# Mutations in a minibinder designed against ribonuclease P

The target is ribonuclease P from Synergistota.

Target sequence: MRLLFVKGAEGAPRVGMAVGKRQGKSHDRNRGRRILREGFRRLLPWIRRDVWIVAGLSRAGMKAGAKEIYAETASLLEGAGLMEPGWPGPDWEGRSPCPDER

Starting binder sequence: GKEVYEISEEEIEKLKKNKKLIEEIEKKSEEYKNGKIEIKLPEGKFSKSELLYLALILFVLVIKANISGKIKIYYRDENGEEESVELDFLPPQ

The predicted pose of the binder on its target:
Amino acid sequence: MRLLFVKGAEGAPRVGMAVGKRQGKSHDRNRGRRILREGFRRLLPWIRRDVWIVAGLSRAGMKAGAKEIYAETASLLEGAGLMEPGWPGPDWEGRSPCPDER
Amino acid sequence: GKEVYEISEEEIEKLKKNKKLIEEIEKKSEEYKNGKIEIKLPEGKFSKSELLYLALILFVLVIKANISGKIKIYYRDENGEEESVELDFLPPQ
Repeated sequence: MRLLFVKGAEGAPRVGMAVGKRQGKSHDRNRGRRILREGFRRLLPWIRRDVWIVAGLSRAGMKAGAKEIYAETASLLEGAGLMEPGWPGPDWEGRSPCPDER
Repeated sequence: GKEVYEISEEEIEKLKKNKKLIEEIEKKSEEYKNGKIEIKLPEGKFSKSELLYLALILFVLVIKANISGKIKIYYRDENGEEESVELDFLPPQ
């Protein structure tokens, strides 16, 4: 998986997800997009509010499971300094708690 | 790490100077139908890094134009083969 980002308008992070045709067959691409979207959905409340991000899924990522994609996404975001300081860390088992009650 | 890149404002300004690309994006954004915009890149070959970079720029432009939906980009890869990529947007939370 690869991430590109830019400092964007304040207010909320924006995320786009890119999957190329040569990364897999139509069924596999649809599955990959769905899994990537779910991973980002879990992380989005904790991403810095001033960045715009595009994520590209690799051929190896097309074969990975939802837990693996979530873990890789979280690791890349954290390593790049894109997570809010109050983020409690990866939580695959916590099915969409409401962390942003602000 | 190596898999995460910050795009500088200088790099964005260089892409904005590609008038053919900007004109095609603006034209297709006005032709929006069924939540899908299709863009064919001009002649030439694009690496994976250049394509993701372009996808980020297109994402920025789509956000500024307040367009929702999908973007599909057609291009020739480094081997000269026809390829496409779909760009989906996560709704803001």

All structures and changes in binding described here are computational predictions, and none has been confirmed by measurement.

## L90->M

Next to the starting sequence, the L90->M design is predicted to bind about equally well. In this binder loop, leucine hydrogen-bonds through its backbone to target V15 and rests against target V15, M17, R37, F40 and L44. Methionine, similarly hydrophobic, keeps these contacts and also reaches target R41, with no evident benefit. The starting binder remains the parent sequence.

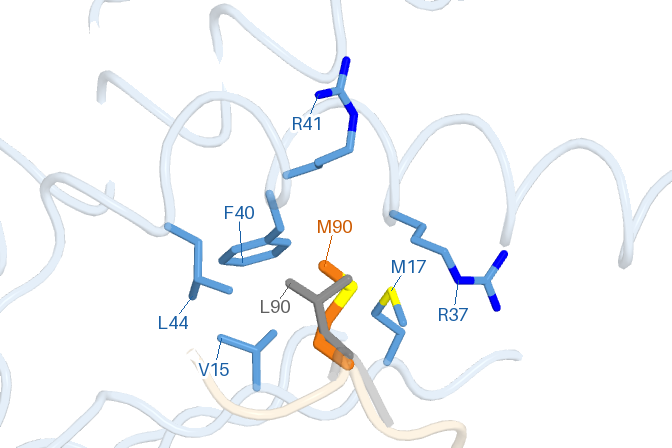
L90->M, with the old side chain in gray, the new one in orange, and target V15, M17, R37, F40, R41 and L44 in blue. Here and below, any dashes link polar atoms that lie close in one sampled model; only those that persist from model to model count as bonds in the text.

## Y5->E

With Y5->E, the binder is predicted to bind better. Position 5 lies in the binder's first strand, whose backbone pairs with target L3 and F5. Glutamate preserves that pairing and adds a salt bridge to target R2 and packing against target L4, while binder S49 gains a hydrogen bond to the same arginine. Matching the arginine's positive charge probably accounts for the improvement. The mutation joins the parent sequence.

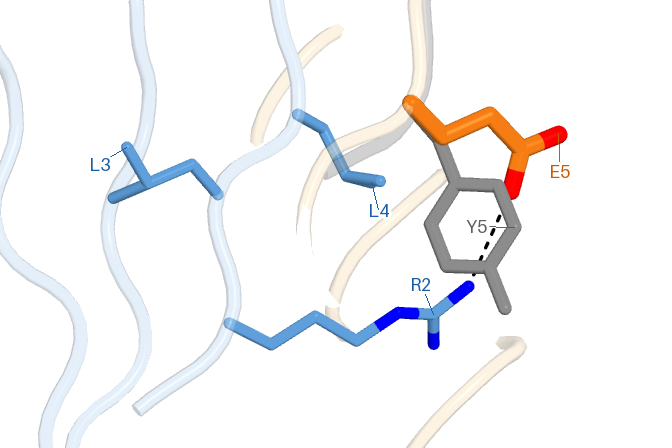
Y5->E beside target R2, L3 and L4.

## L56->Q

L56->Q makes predicted binding weaker. From the binder's third helix, leucine covers a hydrophobic patch formed by target L4, F5 and V54, whereas glutamine finds no lasting contact. Binder S49 and L52 also lose hold of target R2. A polar amide appears ill suited to this nonpolar patch, and L56 stays.

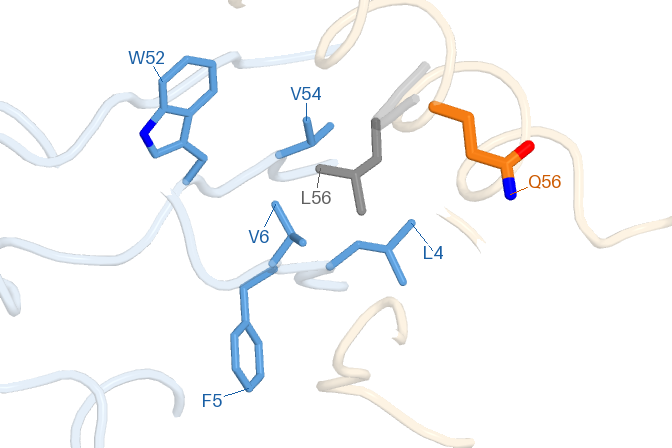
L56->Q with target L4, F5, V6, W52 and V54.

## L90->N

Compared with the parent sequence, the L90->N design is expected to bind better. Asparagine gives up the leucine's packing and backbone hydrogen bond, and only grazes target V15. Elsewhere, binder L56 gains contact with target V6, binder F89 meets target G16, and binder E81 replaces D77 in a salt bridge to target R22. These shifts do not clearly explain why losing so much local contact is favorable. The mutation is carried forward.

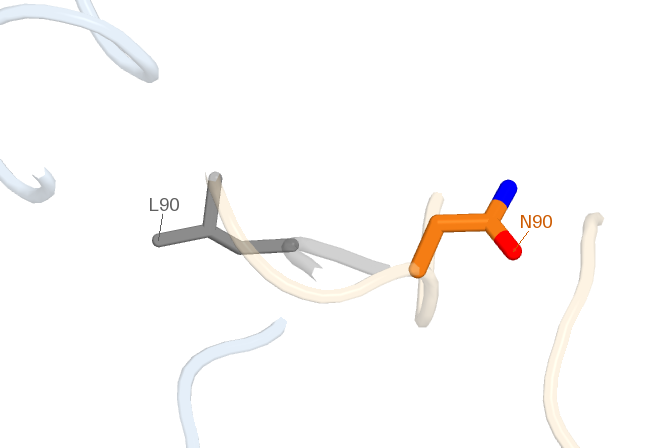
L90->N, with the old binder overlaid on the new pose and no target residue near enough to be drawn.

## K64->E

As for K64->E, the binder ends up with far weaker computed binding. Lysine and glutamate at this third-helix position both make only glancing contact with target W52. Binder F89 loses target G16, but other contacts form, so the contacts leave the size of the drop unexplained. This design is set aside.

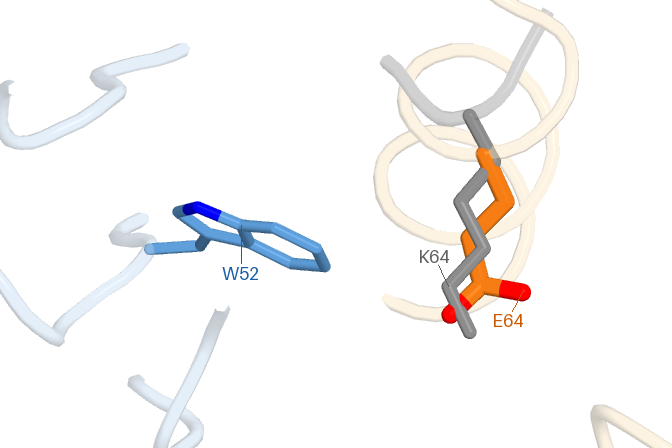
K64->E near target W52.

## E81->S and V85->I

Together, E81->S and V85->I make predicted binding much weaker. Both lie in the binder's fourth strand. Serine gives up the salt bridge to target R22, and isoleucine touches only target G20, where valine also meets A18 and V19. The lost charge, a poor fit of the larger side chain, or both could be responsible. Neither mutation is kept.

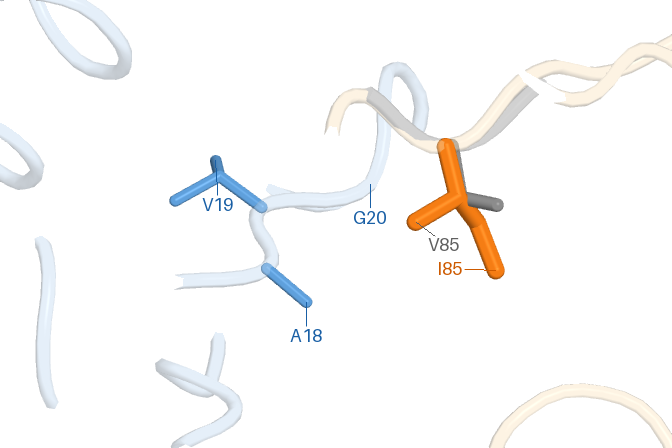
V85->I against target A18, V19 and G20.

## E83->R

Relative to the parent sequence, the E83->R design is modelled as binding far worse. This fourth-strand glutamate lies against target R22 and hydrogen-bonds to its backbone. Arginine loses that bond and sets one positive charge beside another. Binder K48 also comes close to target R22, whose salt bridge passes from binder E81 to D77. Charge repulsion is a likely cause, and E83 is retained.

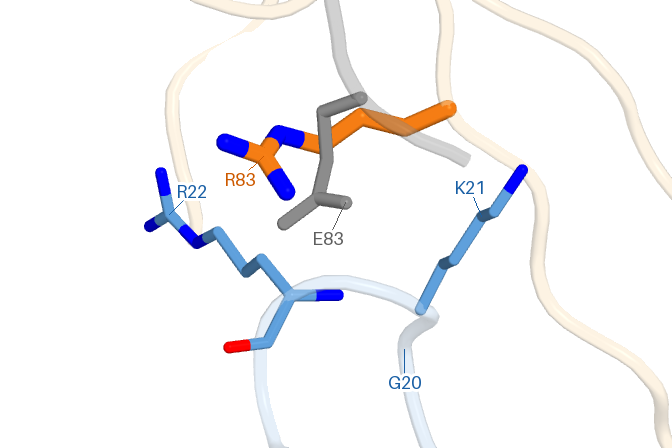
E83->R beside target G20, K21 and R22.

## L52->Y

With L52->Y, the binder is predicted to bind far worse. Both side chains reach from the third helix to target R2 and L4. With tyrosine, however, binder E5 no longer touches target L4, and binder S49 loses its hydrogen bond to target R2. The larger ring may crowd these neighbors. The parent sequence keeps L52.

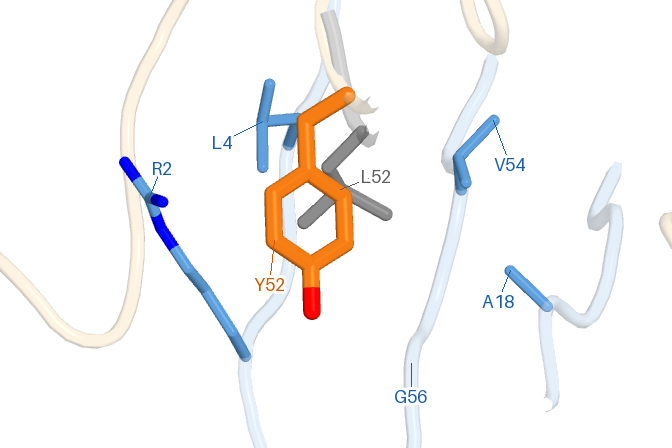
L52->Y among target R2, L4, A18, V54 and G56.

## A55->L and L56->V

A55->L and L56->V together leave computed binding about the same. In the third helix, the new leucine at 55 only brushes target A18 and V54, while the shorter valine at 56 keeps target L4 and V54 but loses F5 and V6. The two mutations could be individually neutral or could offset each other. Neither is carried forward.

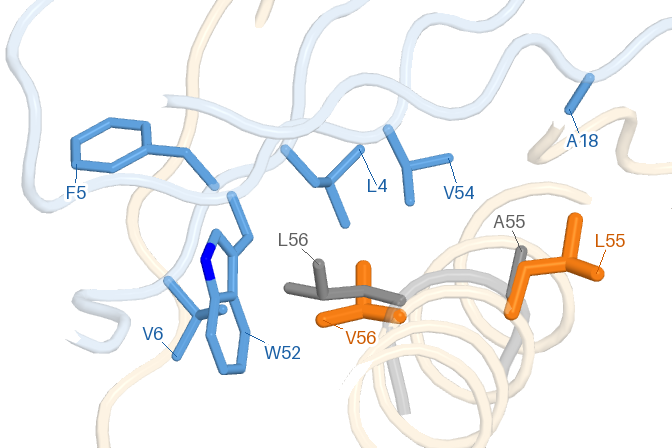
A55->L and L56->V with target L4, F5, V6, A18, W52 and V54.

## K48->D and K64->E

Next to the parent sequence, the design with K48->D and K64->E is predicted to bind better. Lysine 48, in the third helix, hardly reaches target Q23, whereas aspartate forms a salt bridge with target R22. Binder D77 also pairs with that arginine, in place of E81. Position 64 still only skims target W52. Since K64->E alone fares far worse on the same parent sequence, the gain most likely depends on K48->D and its complementary charge. Both mutations are carried forward.

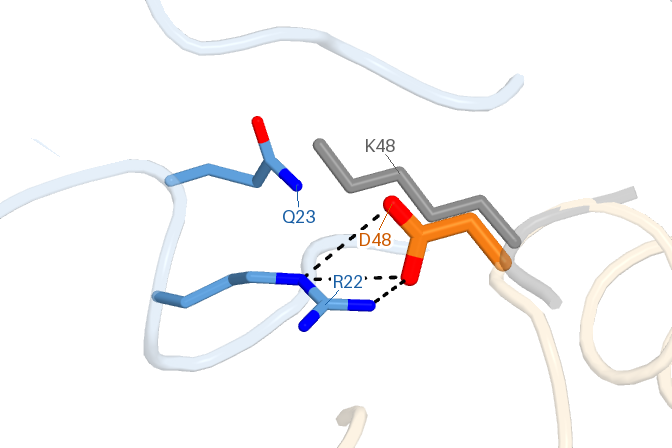
K48->D beside target R22 and Q23.

## F89->E

As for F89->E, the binder is expected to bind about as well as before. This loop residue trades contact with target G16 for packing and a salt bridge with target R14. Meanwhile, the bridge from binder D77 to target R22 and some fourth-strand packing disappear, perhaps cancelling the gain. F89 stays.

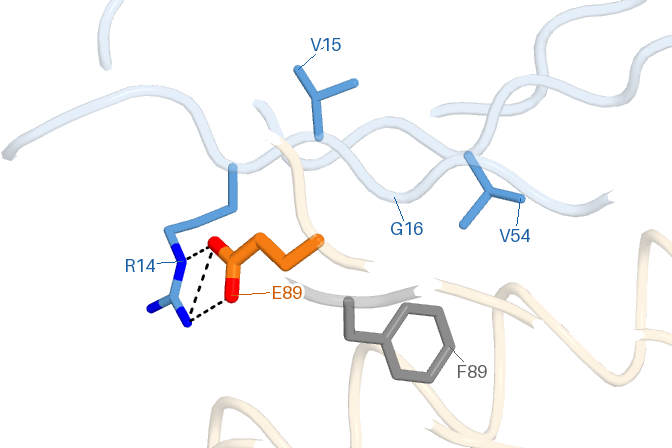
F89->E with target R14, V15, G16 and V54.

## L56->F and K72->R

The combination of L56->F and K72->R makes modelled binding weaker. Phenylalanine keeps target L4, V6 and V54 and adds F5, but binder V85 loses target A18 and V19. Position 72, in the third strand, has no stable target contact with either side chain. The bulky ring might shift how the binder sits, although its effect cannot be separated from that of K72->R. Both are discarded.

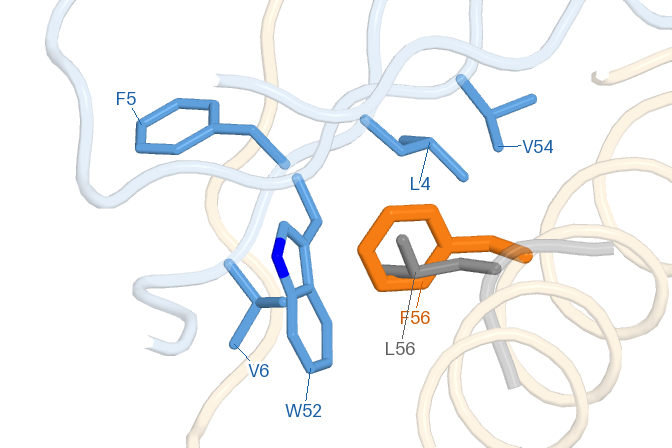
L56->F facing target L4, F5, V6, W52 and V54.

## E3->N

Compared with the parent sequence, the E3->N design is predicted to bind about equally well. This loop position keeps its backbone hydrogen bond to target L3 but loses contact with target L76, and binder K2 loses a hydrogen bond to target R2. Those two contacts appear dispensable here. The parent sequence is unchanged.

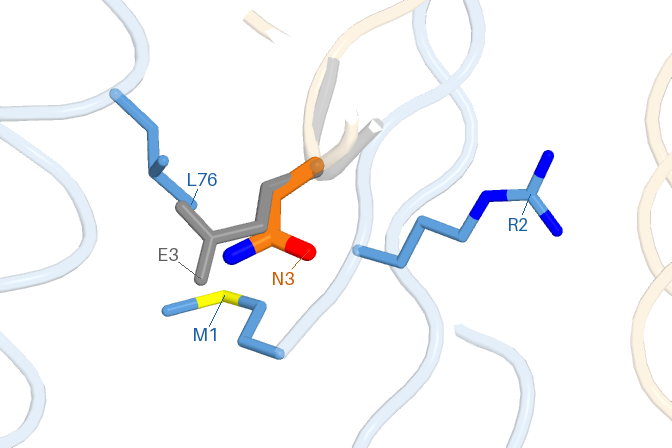
E3->N near target M1, R2 and L76.

## L56->T

With L56->T, the binder ends up with far weaker predicted binding. Threonine still touches target L4 and V54 but not V6, and binder F59 and V85 lose some of their packing. The similarly shaped valine reaches the same target residues and is tolerated, at least alongside A55->L. This suggests that the hydroxyl on a hydrophobic patch matters more than the smaller size. L56 is retained.

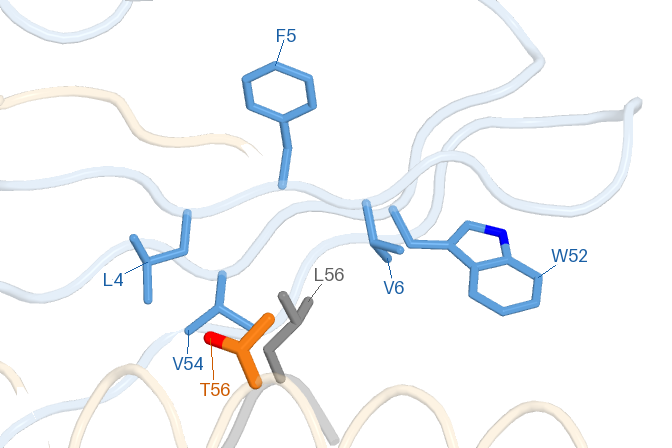
L56->T with target L4, F5, V6, W52 and V54.

## E5->W

E5->W makes computed binding much weaker. Tryptophan maintains the backbone pairing with target L3 and F5 and the contact with target L4, but cannot form the salt bridge to target R2. Binder E86 also loses its backbone hydrogen bond to target V19. With both tyrosine and tryptophan faring worse than glutamate, negative charge seems to be the useful feature, and E5 stays.

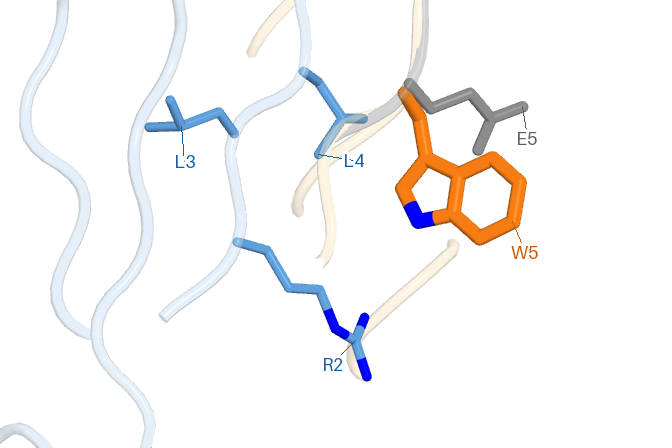
E5->W beside target R2, L3 and L4.

## E86->L

Relative to the parent sequence, the E86->L design is expected to bind about as well. Leucine keeps the fourth strand's backbone hydrogen bond to target V19 and leans on target R33 instead of forming a salt bridge with it. Binder K70 also comes near that arginine's like charge. The salt bridge thus seems replaceable, but the mutation is not adopted.

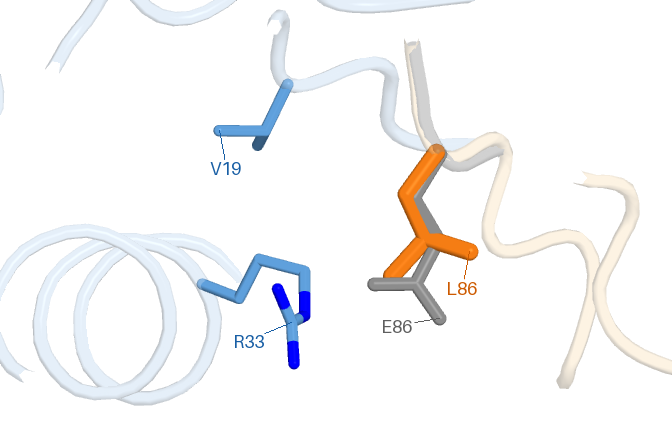
E86->L with target V19 and R33.

## F89->W

As for F89->W, the binder is predicted to bind worse. Phenylalanine in this loop lies against target G16, where the absence of a side chain lets a ring approach the backbone. Tryptophan only grazes target V15 and G16, and binder E5, L56 and D77 each lose a contact. The larger ring may fit this spot less well, and it is not kept.

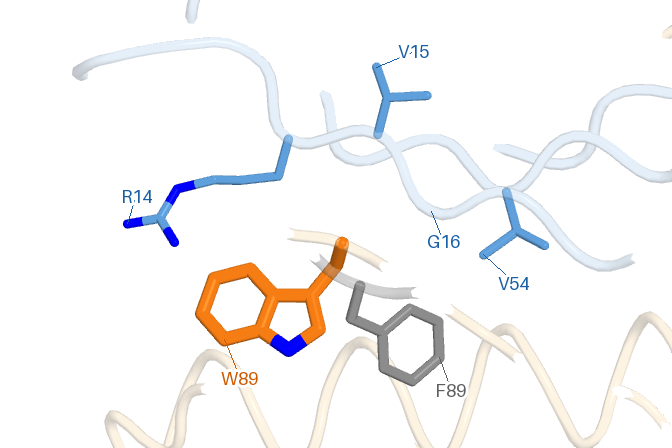
F89->W near target R14, V15, G16 and V54.

## I7->L

I7->L makes no appreciable difference to modelled binding. Either residue in this loop hydrogen-bonds to target F5 through the backbone, which is consistent with tolerance of a conservative swap. Binder I12 gains contact with target V6, without evident benefit. I7 stays.

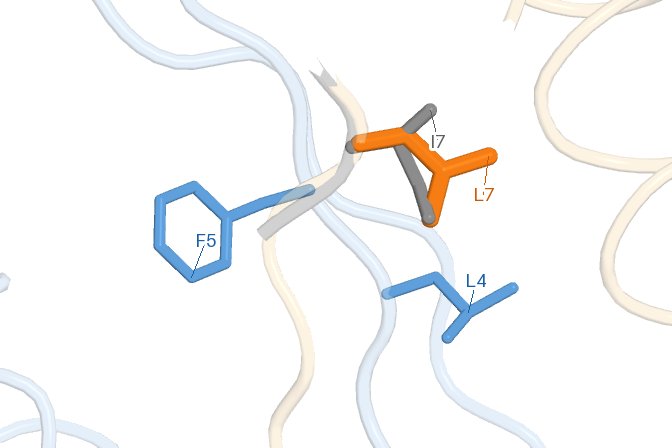
I7->L beside target L4 and F5.

## S49->D

Next to the parent sequence, the S49->D design is predicted to bind about equally well. At this third-helix position, a hydrogen bond to target R2 becomes a salt bridge. That arginine already pairs with binder E5, so a second acidic partner may add little. The mutation is not carried forward.

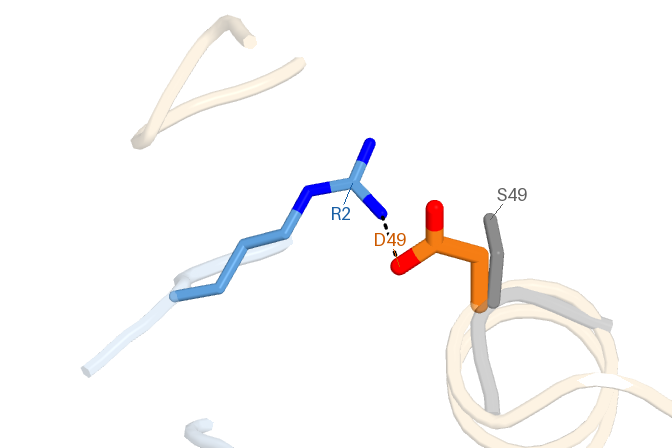
S49->D beside target R2.

## The resulting binder and the target's preferences

The best design carries Y5->E, K48->D, K64->E and L90->N. It is predicted to bind far better than the starting sequence, and its interface is modelled with confidence.

Final binder sequence: GKEVEEISEEEIEKLKKNKKLIEEIEKKSEEYKNGKIEIKLPEGKFSDSELLYLALILFVLVIEANISGKIKIYYRDENGEEESVELDFNPPQ

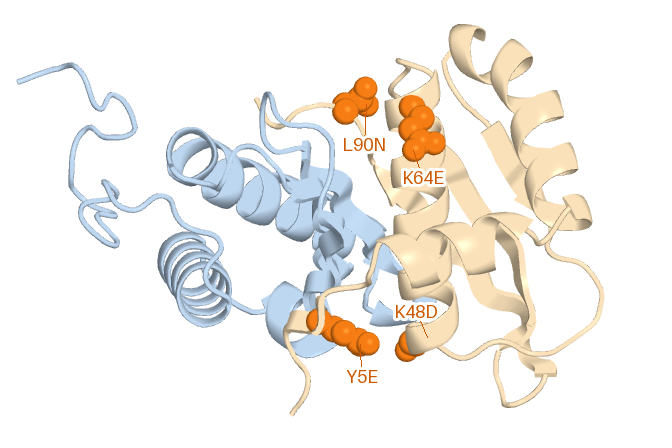
The whole final complex, with the target in pale blue, the binder in pale orange and the side chains that differ from the start as orange spheres.

The predictions favor a binder that pairs its backbone with two target strands and covers the hydrophobic surface between them with a helix. Binder residues 3, 5 and 7 pair with target L3 and F5, while residues 84, 86 and 88 pair with target K21, V19 and M17. From the helix, binder L52, L56, F59, V60 and I63 cover target L4, V6, W52 and V54. Medium-sized aliphatic side chains suit positions 52 and 56. Tyrosine at 52 and polar residues at 56 are best avoided, as is tryptophan at loop position 89.

Around this core, the predictions favor acidic side chains at binder position 5, facing target R2, and at 48 and 83, facing target R22. They disfavor aromatic residues at 5 and a positive charge at 83. Not every salt bridge helps, since adding one at 49 or 89, or removing one at 86, changes little. Binder E64 is retained only in company with D48 and is strongly unfavorable alone. At loop position 90, the predictions favor asparagine over leucine, although the contacts do not show why.